Designing a minibinder against a bacterial response regulatory domain

A leucine sat beside a proline in a loop of the target, a bacterial response regulatory domain-containing protein. The surrounding site combined loops with parts of helices and a strand.

Target sequence: MEKKQAPLHALVLDADPALSRRVAHSLSEKDYMVVTASSKEEALNMLKAQSIQLAVLGNPTKDGSCFDLLKDFVKTSPLTSLILISDAPGKEIHEKAEGFGILGHVSRSYSPEEIQKLLEKFERINQLL

Starting minibinder, 85 residues: MIKVKLENENGEVVTIEVSESLYEFLKSQLGGDYDPDDFEPVFVTEEELVALKESGVVKRARFLEETEDGYYMIFQFYKNAKLLN

Computed backbone of the complex, before any changes:
Amino acid sequence: MEKKQAPLHALVLDADPALSRRVAHSLSEKDYMVVTASSKEEALNMLKAQSIQLAVLGNPTKDGSCFDLLKDFVKTSPLTSLILISDAPGKEIHEKAEGFGILGHVSRSYSPEEIQKLLEKFERINQLL
Amino acid sequence: MIKVKLENENGEVVTIEVSESLYEFLKSQLGGDYDPDDFEPVFVTEEELVALKESGVVKRARFLEETEDGYYMIFQFYKNAKLLN
């Protein structure tokens, strides 16, 4: 008996278009339907307009931090899973993301293997659902 | 472990076994209106997660954290789902 699965929808937010394209490419390789945003406002509007299962969050501006996004993203779409892209030390990421819940994090210079591991974790848990 | 009787969105009655903490959580969430801004995290084992999914009361869920013993989750339940205990 074959079950048909709807594609997973992902949002990518980073002020650097090259990073956003790199992340979107990795997600597309795993058959995600990907939307990219270049600002916090654009991303929040996308969350309101459609059902998004996964958000990969980098810096909202050149000087901004992904941590500034967490409260508004969880408030706007509490059922969207989060991955952070951050060069902050792991201890800082843990402390600042605590209470919001994240699937994990990678550095801005992440290897393809690092993000693939997080996507596999997300997909395994999502398949249990 | 506590046996919990659930009525799913199709009106079917399913019995599952859950911890006391998950039972108290289900009591607080089912049969009332939920607030999208008031999702409460809850710990579930993998067995409990599968049981909840198969019971038909969960509309959507979000993974927050994996521990060695299970998962910290947020659930959205169908509005017509009921705890019958």

All structures and binding effects described here were predicted by computation, and none was measured.

The first trial changed K to F at position 53, in the binder's second helix. The starting design had no reliable placement on the target, so the lysine had no assignable contacts. The predicted interaction was essentially unaffected. The variant could not be placed either, and the start remained the current lead.

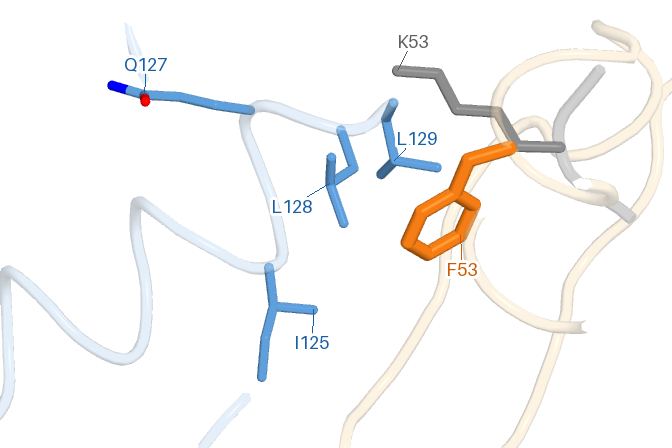
K to F at position 53, with the old side chain gray, the new one orange, and target I125, Q127, L128 and L129 blue. The close-ups each come from a single predicted structure, whose polar contacts are dashed; the description keeps to bonds found in a majority of the models.

Next came I to L at position 74, in the binder's fifth strand, again without known contacts. In its presence, modelled binding appeared about the same, and the binder's placement stayed uncertain.

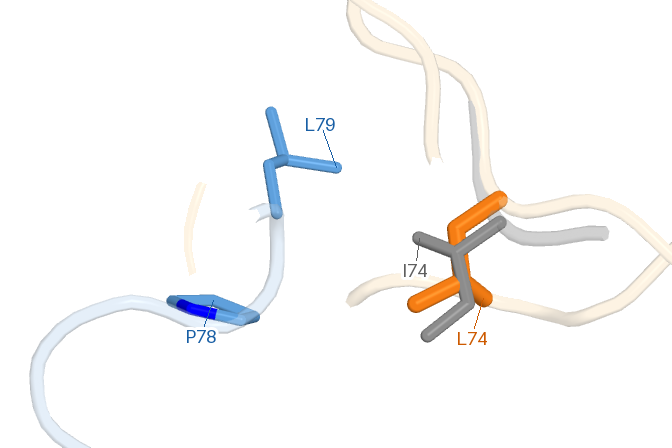
I to L at position 74, with target P78 and L79.

The third trial changed L to M at position 64, a fourth-strand residue whose partners were also unknown. Incorporating it was not expected to alter affinity appreciably, and no dependable arrangement emerged.

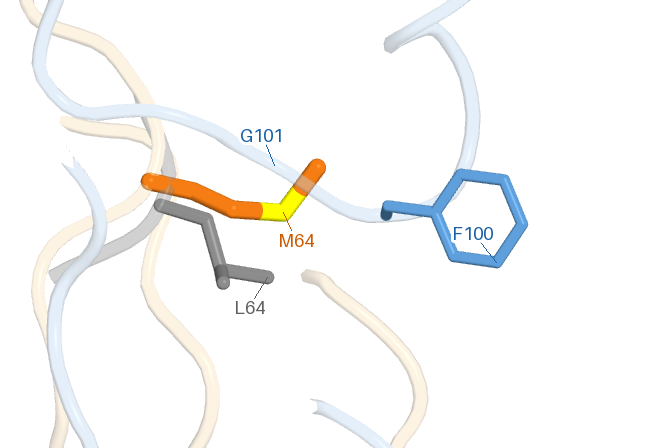
L to M at position 64, with target F100 and G101.

The fourth trial changed F to M at position 63, its equally unplaced neighbor. The predicted interaction benefited greatly, and this variant became the current lead. Binder M63 rested against target L103, K121 and I125, and its backbone hydrogen-bonded to target N126. A flexible, unbranched, nonpolar chain probably fitted this largely helical surface better than a rigid ring.

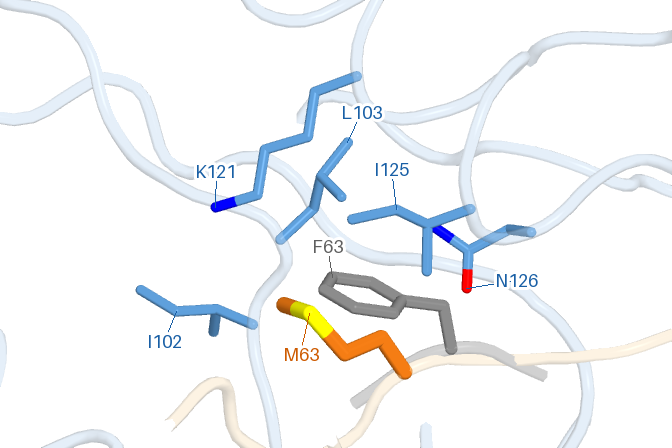
F to M at position 63, with target L103, K121, I125 and N126.

In the same strand, A to G at position 61 removed a methyl group that lay against target N126. Modelled binding appeared diminished. Glycine only grazed target L79 and L129, and among other shifts, binder M63 lost target L103. The methyl may have supplied both a close fit and a steadier strand.

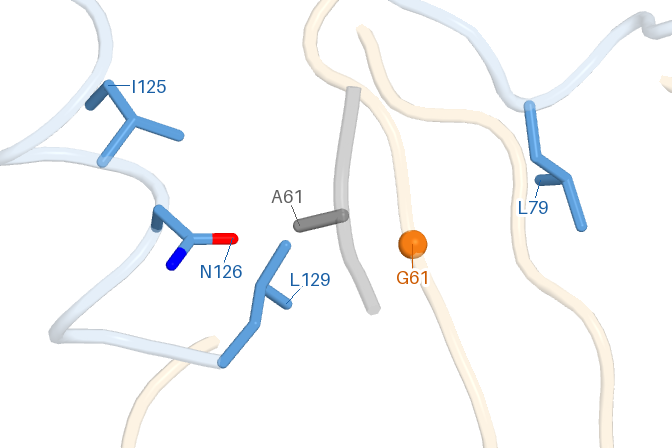
A to G at position 61, with target L79, N126 and L129.

Binder R60, also in that strand, hydrogen-bonded to the backbone of target I52 and L79 and leaned on L79. Incorporating R to F at position 60 was predicted to reduce affinity sharply. The ring touched target Q53 and L79 but could donate no hydrogen bonds, and packing apparently could not replace them.

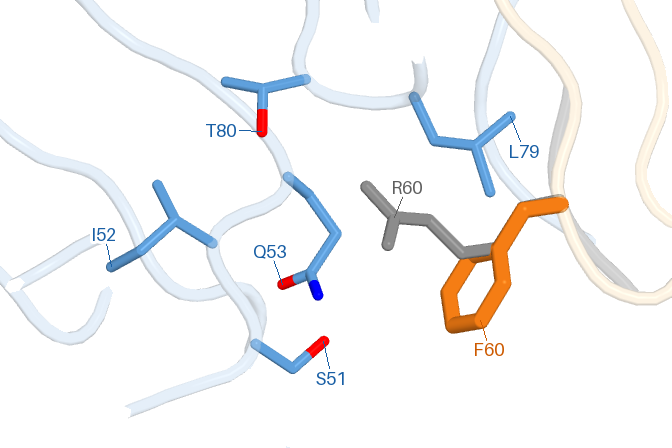
R to F at position 60, with target I52, Q53 and L79.

The seventh trial changed M to F at position 73, a fifth-strand residue touching target I125. The computed interaction suffered. Phenylalanine kept that contact and reached target L129, but neighboring contacts rearranged, and binder K53 lost its hydrogen bond to the backbone of target R124. The bulkier ring perhaps displaced the end of the target's helix.

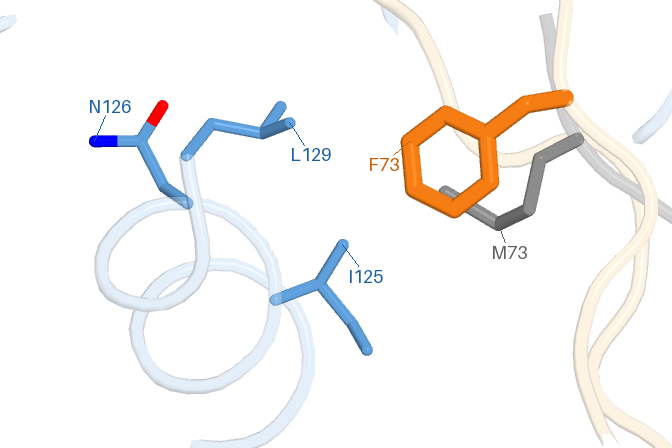
M to F at position 73, with target I125 and L129.

With K to R at position 53, the eighth trial replaced that lysine, which also touched target L128. Predicted binding appeared weaker. Arginine lay along target Q127, L128 and L129, bonding to the backbone of Q127 and L129. Meanwhile binder M63 lost its bond to target N126, and binder L49 and M73 lost target I125. Contacts with the target's tail seemed a poor exchange for those with its helix.

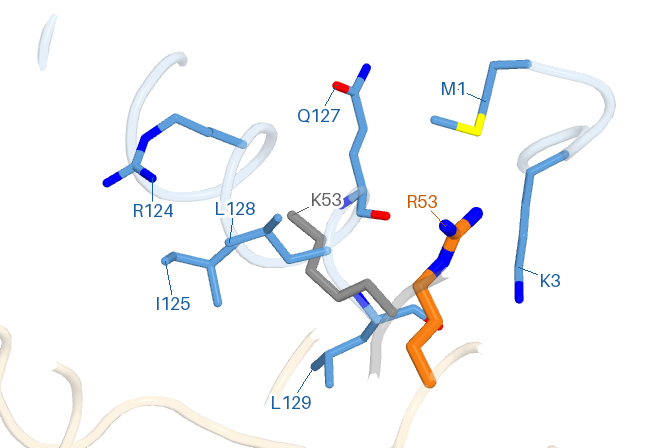
K to R at position 53, with target R124, Q127, L128 and L129.

In the current lead, binder I74 nestled against target L79. Incorporating I to T at position 74 was expected to reduce affinity greatly. Threonine scarcely reached the leucine, and losses elsewhere included the bond from binder R60 to target I52. A smaller, polar side chain probably covered the leucine poorly. The earlier leucine substitution, made in an unplaced binder, said little about this contact.

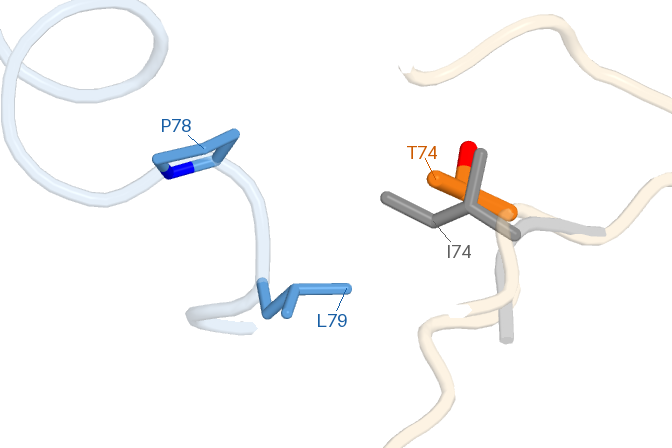
I to T at position 74, with target P78 and L79.

The tenth trial, A to E at position 61, returned to the alanine against target N126. The modelled interaction suffered. Glutamate merely brushed target L79, I125 and N126, and binder M63 lost its backbone bond to N126. Together with the glycine result, this suggested a spot suited to a small nonpolar side chain.

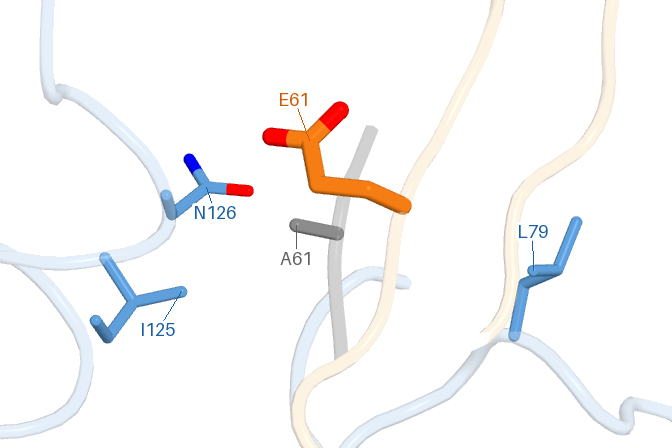
A to E at position 61, with target L79, I125 and N126.

Then R to H at position 60 replaced the arginine bonded to the backbone of target I52 and L79. In its presence, computed binding appeared diminished. Histidine still touched L79 but made neither bond. It cost less than phenylalanine, yet both rings presumably lacked arginine's reach and multiple hydrogen-bond donors.

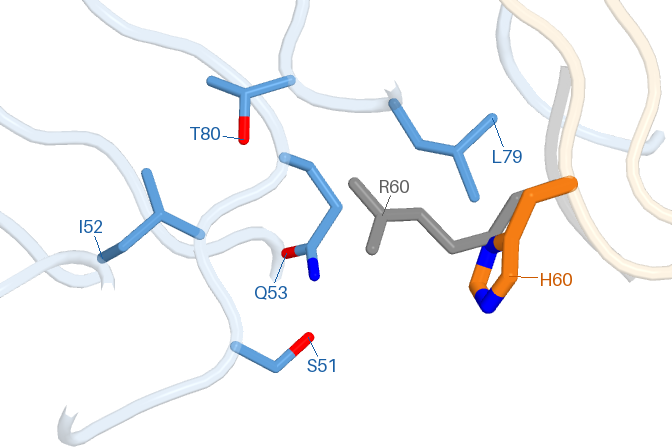
R to H at position 60, with target I52 and L79.

Binder L49, in the second helix, rested on target I125. Incorporating L to H at position 49 was predicted to boost affinity, and the change joined M63 in the current lead. Histidine kept the packing and added a hydrogen bond to the backbone of I125, while binder A61 gained target L128. These gains apparently outweighed binder M63 losing target L103 and K121, and binder R62 losing a bond to the backbone of target T80.

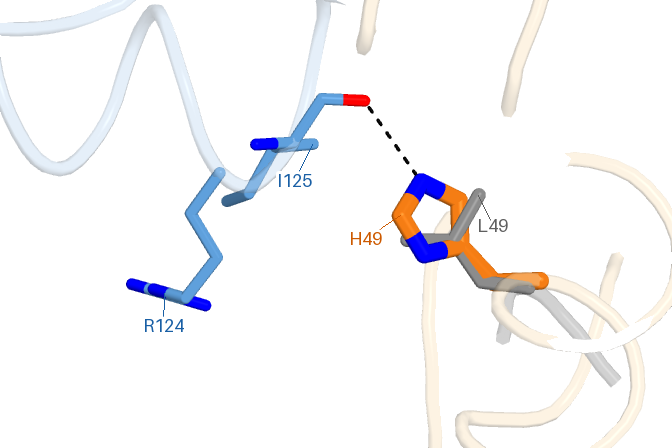
L to H at position 49, with target R124 and I125.

The thirteenth trial changed F to L at position 39, a binder loop residue lying against target P78 and L79. The predicted interaction benefited, and this change was also carried forward. Leucine kept both contacts, and binder Y34 now reached target L79. The smaller side chain may have let the binder close more snugly around the target's loop.

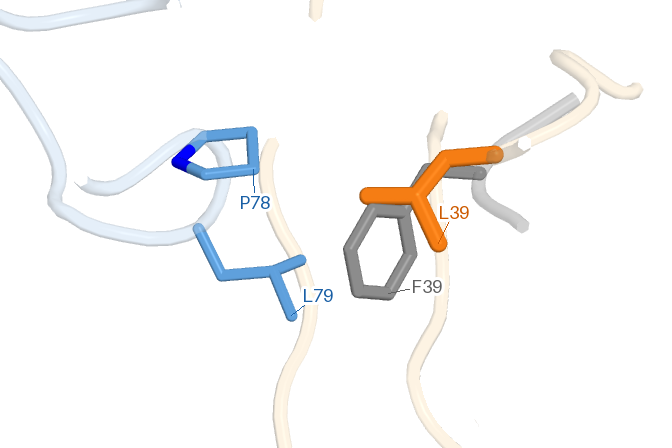
F to L at position 39, with target P78 and L79.

Next, R to W at position 62 replaced a fourth-strand arginine that bonded to the backbone of target P78, F100 and G101 and touched target L79 and S81. Modelled binding appeared greatly diminished, and the binder could no longer be placed reliably. A bulky indole probably could not bridge two target loops as arginine had.

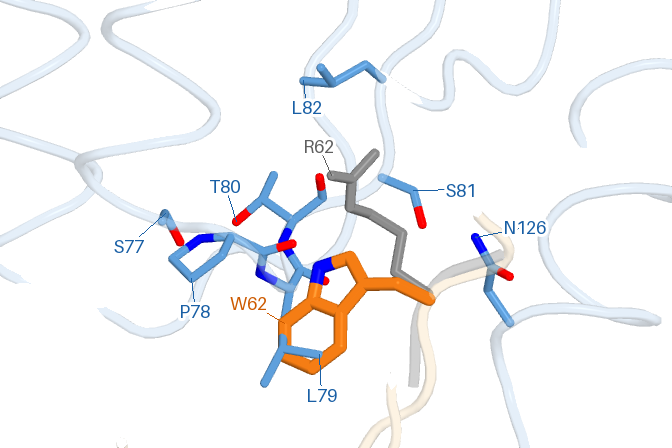
R to W at position 62, overlaid on the earlier design's pose, with target P78, L79, T80 and S81.

Binder M63 now touched target I125 and retained its backbone bond to target N126. Incorporating M to V at position 63 was expected to reduce affinity substantially. Valine kept both contacts, but binder Y71 lost a hydrogen bond to target R124, and binder M73 lost target I125. The local contacts did not explain the drop, though the short, branched side chain may have shifted its neighbors.

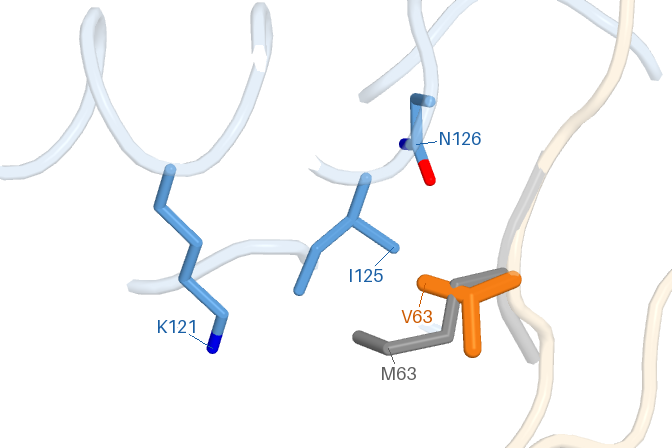
M to V at position 63, with target K121, I125 and N126.

The sixteenth trial changed M to R at position 63, starting from the same contacts with target I125 and N126. The computed interaction suffered severely, leaving no trustworthy placement. Arginine is long and flexible too, but its positive charge was plausibly unwelcome beside target I125 and K121.

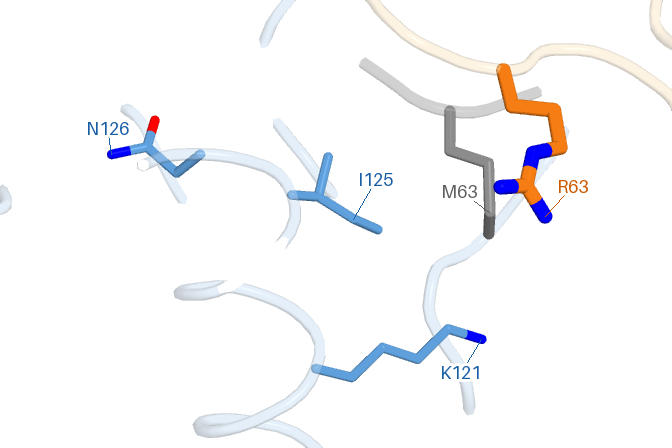
M to R at position 63, with target K121, I125 and N126.

The best design overall combined F to M at position 63, L to H at position 49 and F to L at position 39. It was predicted to bind far better than the start, with a confidently modelled interface.

Final sequence: MIKVKLENENGEVVTIEVSESLYEFLKSQLGGDYDPDDLEPVFVTEEEHVALKESGVVKRARMLEETEDGYYMIFQFYKNAKLLN

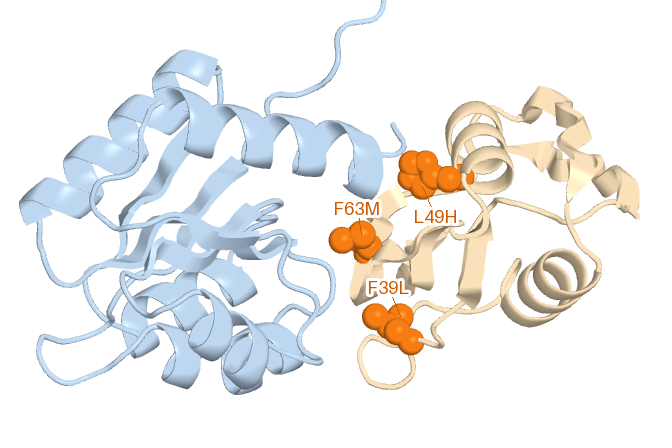
The final complex, with the target pale blue, the binder pale orange, and side chains that differ from the start as orange spheres.

The predictions favored a binder that held two parts of this target. Around the target loop bearing P78 and L79, binder Y34, P36, L39, I74 and Q76 formed a largely nonpolar cover, with leucine preferred to phenylalanine at 39 and isoleucine to threonine at 74. Binder R60 and R62 supplied long hydrogen-bond donors to the target backbone, with a small alanine between them.

At the target's last helix, the predictions favored binder methionines at 63 and 73 against target I125, and a histidine at 49 that could both pack and hydrogen-bond. Binder Y71 bonded to target R124, binder E66 formed a salt bridge with target K121, and binder K53 and V58 touched target L128. The binder changes to avoid, by these predictions, were rings at 60 or 62, glycine or glutamate at 61, an aromatic, branched or positively charged residue at 63, and phenylalanine at 73 or arginine at 53, both of which gained contacts on the target's tail while giving up others on its helix.